Target, a Fis family transcriptional regulator from Paraburkholderia caballeronis: MSRKTRERRPGPARPPRTQGKSLLLPMAQSLAMQVSIDNHLTLEVLRRGAAESFHLASLRQATYFAMLLNAAGYGDARPGLFRETDDAITRCHASSEQTGIWRIDDDAFDLLCEVLTLHDRQLATVPMYGLMDATRKLQKAAQK

Starting binder, a nanobody (VHH): EVQLVESGGGLVQAGGSLRLSCVASGINLGLTLLAWYRQPPGNERDWVATINAYGTLYADSVKGRFTVSRDNAKNTLYLQMNSLEPEDTATYYCWDYSNGIWGQGTLVTVSS

Residues are numbered sequentially along each chain, with no antibody numbering scheme. The site is mostly helical. The binder's CDR1 lies against target D38, F54, Q61 and L138, and its CDR3 against A57, Q61, L138 and A142. CDR2 reaches a hydrophobic pocket around target M27, F65, L123 and L131, and the neighboring M132, T135 and R136. The framework meets target Q139 and Q143. All structures and binding outcomes here are computational estimates, and none has been measured.

## Mutant 1

With G26->M and S98->M, the binder is predicted to bind more weakly than the starting design. In CDR1, M26 only grazes target E52 and F54. In CDR3, S98 rests on target A57 and hydrogen-bonds to Q61, and methionine keeps neither interaction. The pose shifts, and binder W95 and Y97 lose packing. The missing hydroxyl may matter, but neither substitution is tested alone.

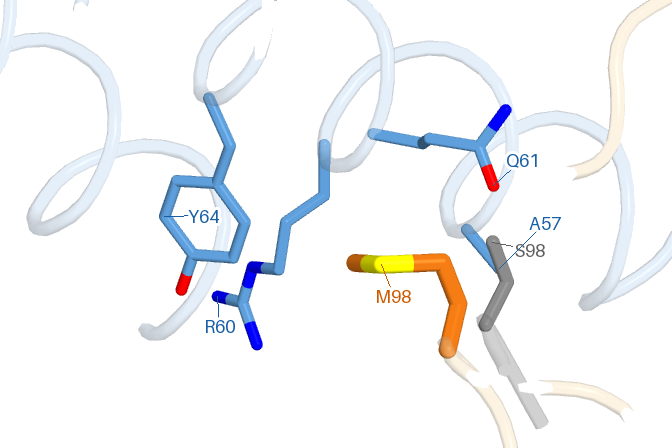
S98->M near target A57, R60, Q61 and Y64, with the old side chain gray, the new one orange and the target's residues blue. In every panel, a dashed line is a polar contact in that particular model; some don't hold up in repeat predictions, and the text doesn't count them.

## Mutant 2

The predicted change in binding for L33->I is a large decrease. In CDR1, L33 packs against target L138 while its backbone hydrogen-bonds to Q61. With isoleucine, no reliable complex emerges. The two side chains are isomers, so shape is a likelier cause than hydrophobicity.

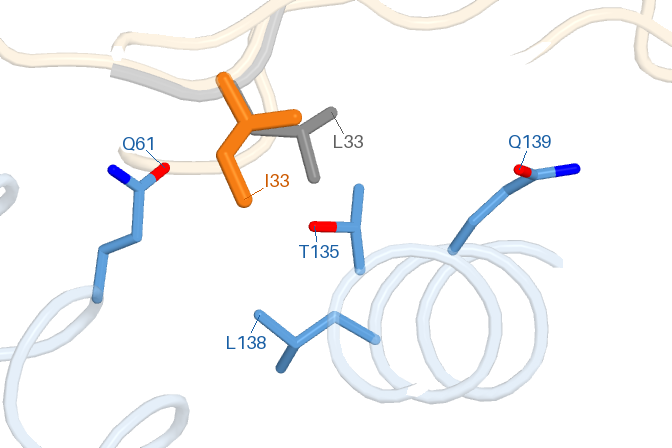
L33->I near target Q61, T135, L138 and Q139.

## Mutant 3

Where L33->I and Y97->F are made, predicted affinity drops steeply. Binder Y97 lies against target Q61, L138 and A142, and phenylalanine removes only its hydroxyl. The binder again cannot be placed with confidence. L33->I does that by itself, so this says little about F97.

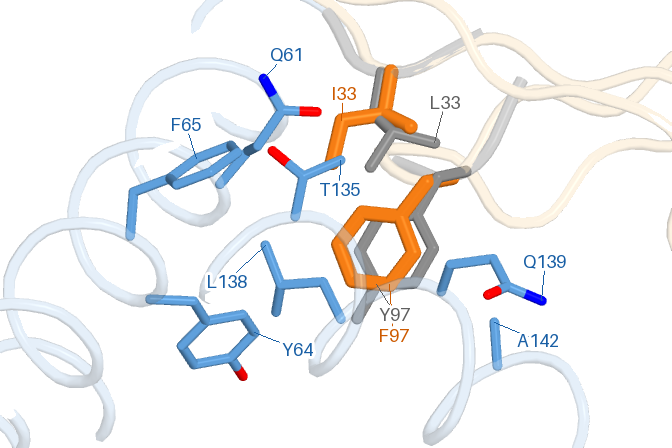
Y97->F and L33->I near target Q61, Y64, F65, L138 and A142.

## Mutant 4

The binder with L31->Y should bind more avidly than the starting design. Its leucine, in CDR1, touches target D38 and makes a backbone hydrogen bond to Q61. Tyrosine instead spreads over Q34, V35 and D38 and hydrogen-bonds to Q34. A ring with a polar tip seems to suit this partly polar surface. Binder N28 and T32 gain contacts, while L57 and W95 each lose one. This mutant becomes the working design.

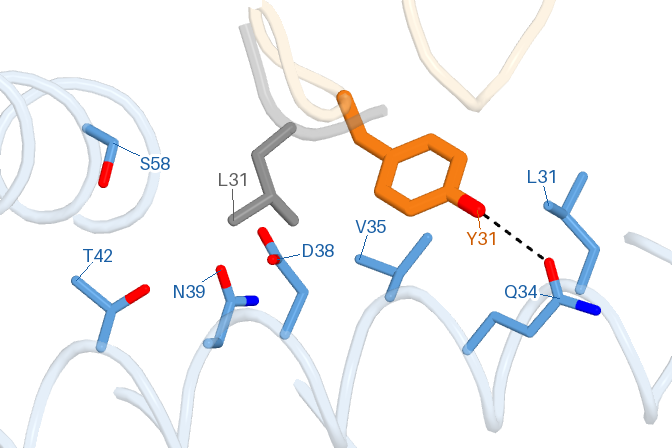
L31->Y near target L31, Q34, V35 and D38.

## Mutant 5

With L57->V in CDR2, the binder is predicted to bind far more weakly than the working design. Valine keeps leucine's contacts with target T135 and R136 and adds M132, so the local contacts do not explain the drop. Further away, binder Y31 and L33 gain interactions, while N28 and T32 leave target F54 and S58.

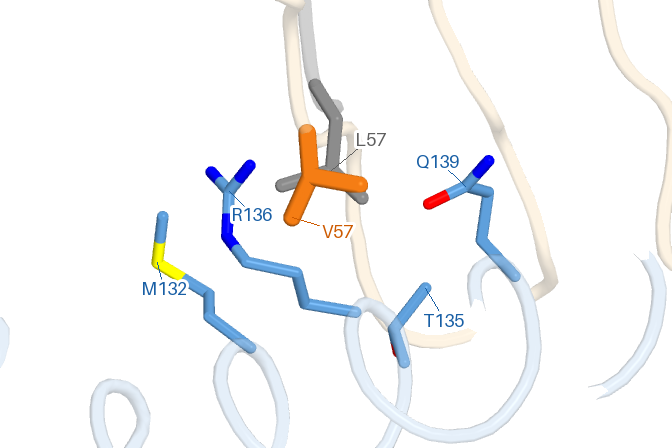
L57->V near target M132, T135, R136 and Q139.

## Mutant 6

For Y54->K, the computed change in binding is a sharp decrease. Y54, in CDR2, sits among target M27, F65, L123 and L131 and hydrogen-bonds to H119. Lysine yields no dependable pose, probably because it removes the ring and brings a charge into a hydrophobic pocket.

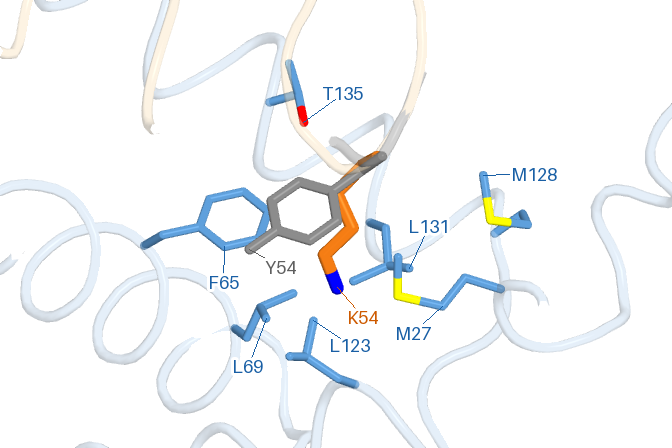
Y54->K, laid onto the earlier design's pose, near target M27, F65, L123 and L131.

## Mutant 7

When N28->T and N99->Q are made, predicted affinity climbs. These CDR1 and CDR3 positions both touch target F54, before and after. The new contacts appear elsewhere, with binder W47 on target Q143 and W95 on A142. The pair may seat the nanobody better, though neither can be credited alone. Both are carried forward.

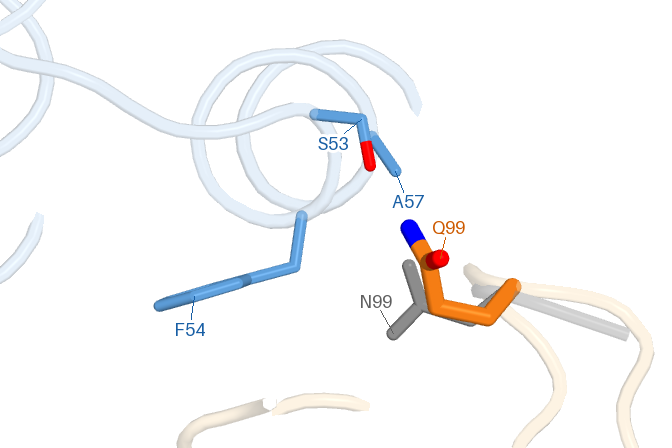
N99->Q near target S53, F54 and A57.

## Mutant 8

The binder with Y31->L and Y97->L should bind much less avidly than the working design. Binder L31 keeps target V35 and D38 but gives up target L31 and Q34, including the hydrogen bond. L97 retains tyrosine's partners, while binder T28 and T32 lose packing. Reversing mutant 4 probably accounts for some of this, and losing the ring at 97 may add to it.

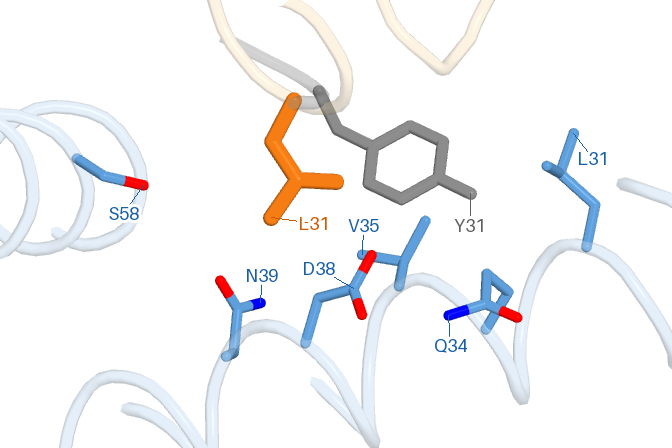
Y31->L near target L31, Q34, V35 and D38.

## Mutant 9

With L33->T and L57->I, the binder is predicted to bind about as strongly as the working design, which stays in place. T33 still touches target L138 but loses the backbone bond to Q61. I57 keeps T135 and R136 and adds Q139, and binder T28 and T32 lose contacts. Gains and losses may cancel. Both new side chains are beta-branched, so branching alone cannot explain mutants 2 and 5.

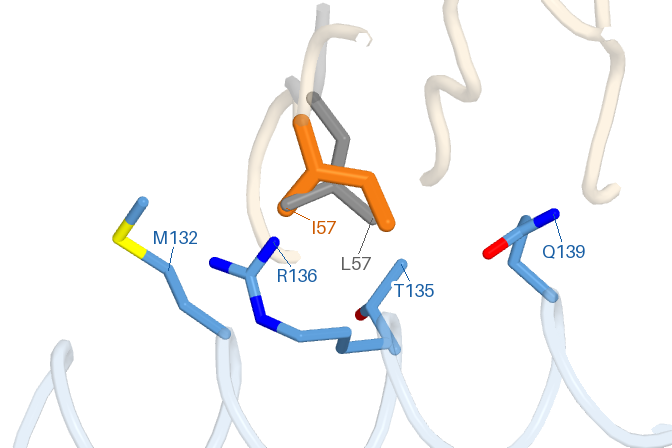
L57->I near target M132, T135, R136 and Q139.

## Mutant 10

For L57->W, the predicted change in binding is an increase. Leucine lies on target T135 and R136, whereas tryptophan covers M128, L131, M132 and T135. The broad indole plausibly buries more of this hydrophobic patch. The pose shifts: binder Y37 gains a hydrogen bond to target Q143, while I27 leaves F54 and Y31 loses its bond to Q34. W57 joins the working design.

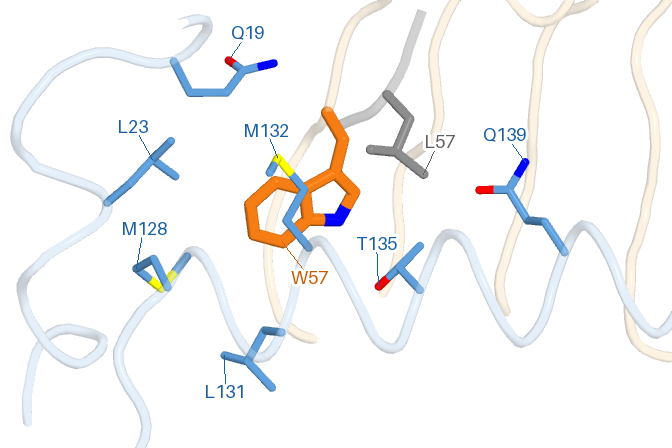
L57->W near target L23, M128, L131, M132 and T135.

## Mutant 11

With Y31->R and L33->E, modelled affinity falls heavily. Y31 now only skims target D38 and Q61, and arginine reaches D38 and hydrogen-bonds to N39. E33 hydrogen-bonds to Q61 and Q139 but loses leucine's packing on T135 and Q139. The pose moves, costing binder Y37 and W95 contacts around target Q139 and Q143. The new bonds may not repay the cost of bringing two charges into the interface.

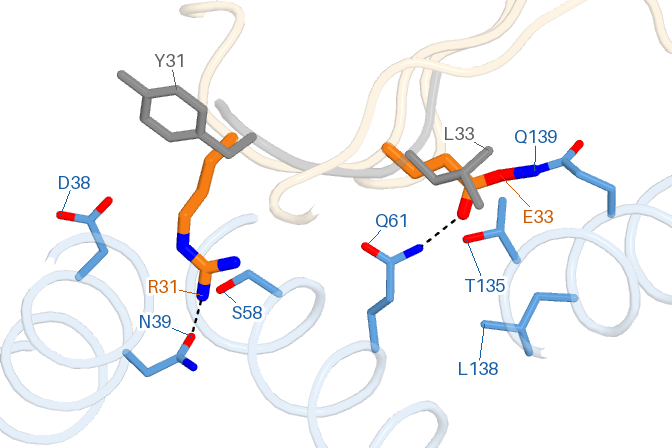
L33->E and Y31->R near target D38, N39, Q61, T135 and Q139.

## Mutant 12

The binder with T28->P and W57->L should bind less avidly than the working design. Proline keeps threonine's contact with target F54. Leucine gives up M128 and L131 and lies on M132, T135 and R136, and the pose shifts. Given mutant 10, the lost indole is the likelier cause, although proline may contribute.

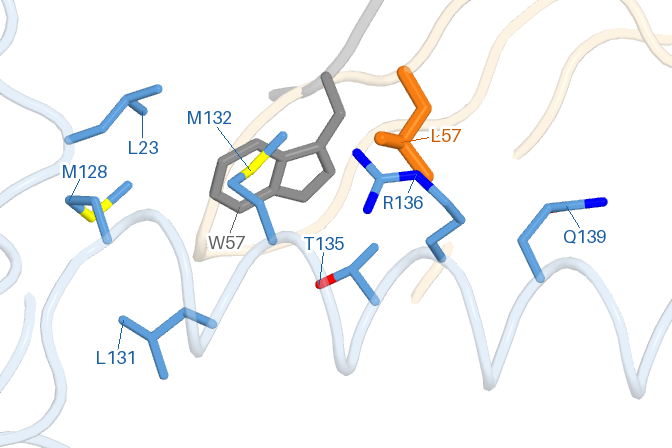
W57->L near target M128, L131, M132, T135 and R136.

## Mutant 13

With T28->I and A53->S, the binder is predicted to bind far more weakly than the working design. T28 rests on target F54, while A53 in CDR2 only brushes target L31 and V35. The mutant has no trustworthy pose, and these few contacts do not reveal which substitution is responsible.

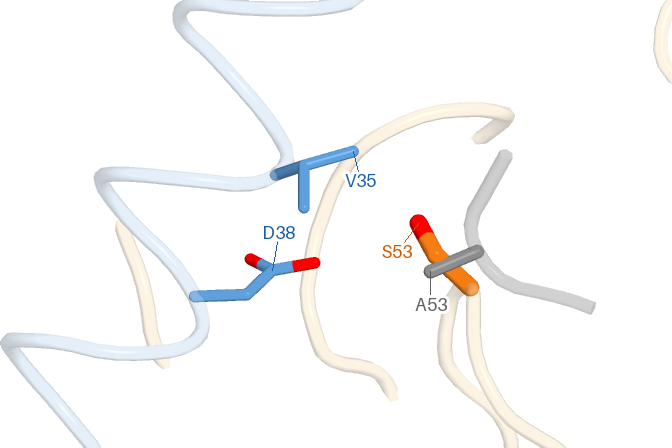
A53->S near target V35 and D38.

## Mutant 14

The computed effect of Y54->H is a large decrease in binding, with no convincing complex. Histidine is aromatic, but smaller and more polar than tyrosine. It probably can neither fill the pocket of target M27, F65, L123 and L131 nor reach H119 as the hydroxyl does.

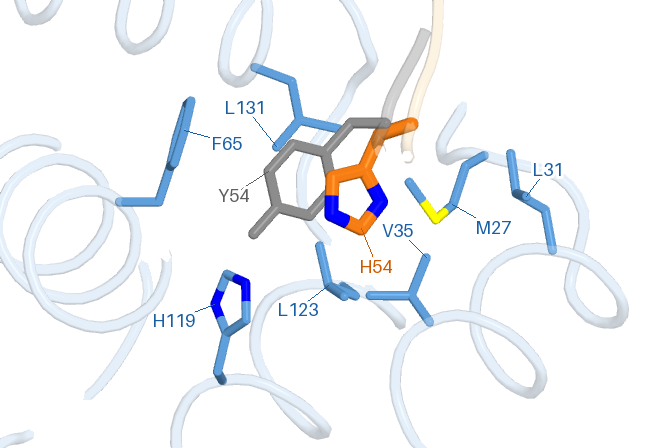
Y54->H, laid onto the earlier design's pose, near target M27, F65, H119, L123 and L131.

## Mutant 15

Where N52->T and A53->H are made in CDR2, predicted affinity rises. T52 loses asparagine's hydrogen bond to target T135, but binder W57 gains one there. H53 goes well beyond alanine's light contact, packing on target V35 and D38 and hydrogen-bonding to D38. Histidine looks like the main contributor, although it is not isolated. The working design takes both.

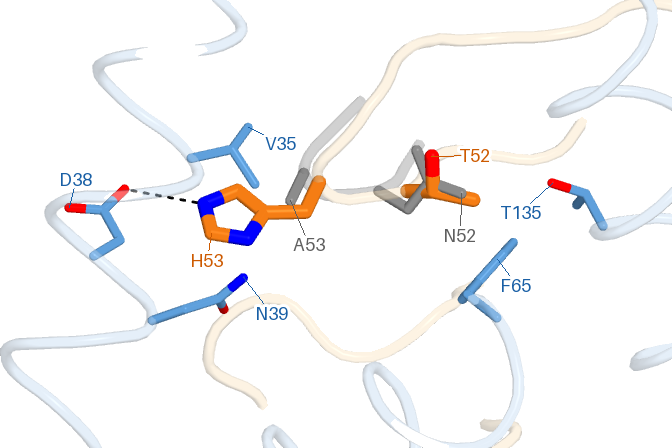
A53->H and N52->T near target V35, D38, F65 and T135.

## Mutant 16

The binder with T28->F and A35->Q should bind far less avidly than the working design, and its placement is uncertain. T28 now hydrogen-bonds to target E52 as well as touching F54, and phenylalanine has no hydroxyl for that bond. Binder A35 lies just within reach of target Q139, where glutamine may crowd the interface. Either could be responsible.

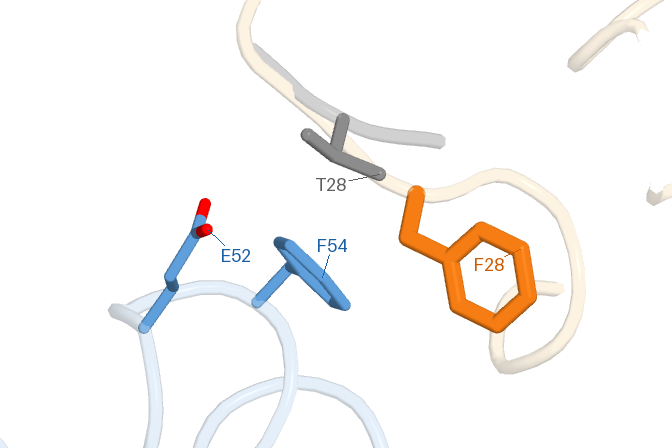
T28->F near target E52 and F54.

## Mutant 17

With G30->L in CDR1, the binder is predicted to bind about as strongly as the working design. Leucine turns glycine's faint contact with target F54 into real packing, and binder Y31 gains D38 and S58. However, T28 loses its bond to target E52, which may offset these gains. The substitution is not kept.

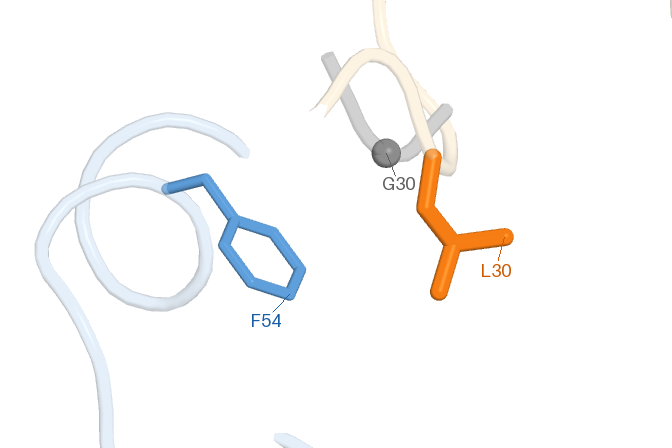
G30->L near target F54.

## Mutant 18

For H53->D, the predicted change in binding is a steep decrease, and no credible pose remains. Aspartate replaces the ring that lies on target V35 and hydrogen-bonds to D38. It would set one negative charge beside another, making repulsion a likely cause.

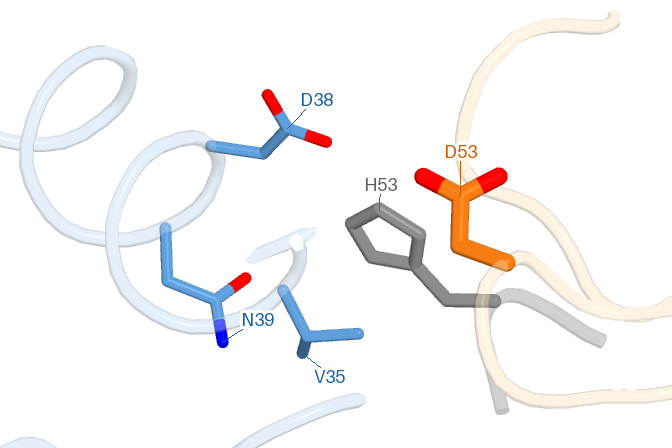
H53->D, laid onto the earlier design's pose, near target V35, D38 and N39.

## The final design

The best design is mutant 15, carrying N28->T, L31->Y, N52->T, A53->H, L57->W and N99->Q. It is predicted to bind far better than the start, with a confidently modelled interface.

Its sequence: EVQLVESGGGLVQAGGSLRLSCVASGITLGYTLLAWYRQPPGNERDWVATITHYGTWYADSVKGRFTVSRDNAKNTLYLQMNSLEPEDTATYYCWDYSQGIWGQGTLVTVSS

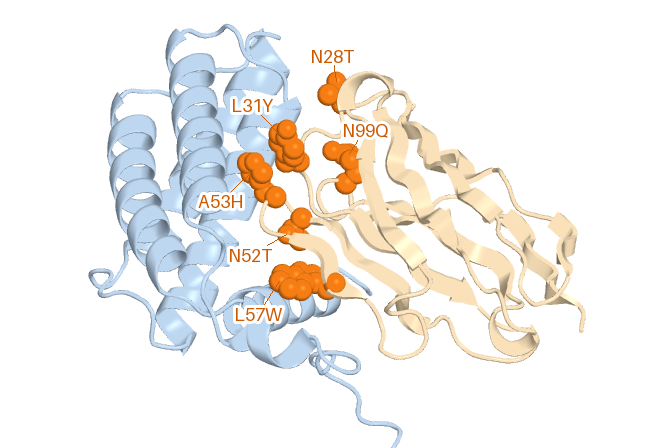
The whole final complex, with the target pale blue, the binder pale orange and the side chains that differ from the start as orange spheres.

## What this target wants

The predictions favor an interface centered on three CDR2 rings. Binder Y54 fills the hydrophobic pocket and hydrogen-bonds to target H119. W57 covers target L23, M128, L131 and M132 and bonds to T135. H53, introduced alongside T52, lies on target V35 and bonds to D38.

In CDR1, they favor a small polar T28 beside target E52 and F54, and leucine at 33, whose backbone bonds to target Q61. Tyrosine is preferred at 31, although its early side-chain bond is gone in the final pose. Binder Y37, T50, W95 and Y97 complete the interface along target L138, Q139, A142 and Q143.

The predictions disfavor lysine or histidine at binder 54, an acid at 53, valine at 57, isoleucine at 33, and the charged pair R31 and E33. Extra contacts alone are an unreliable guide, since several mutants gain them locally, lose others elsewhere and are predicted to bind no better.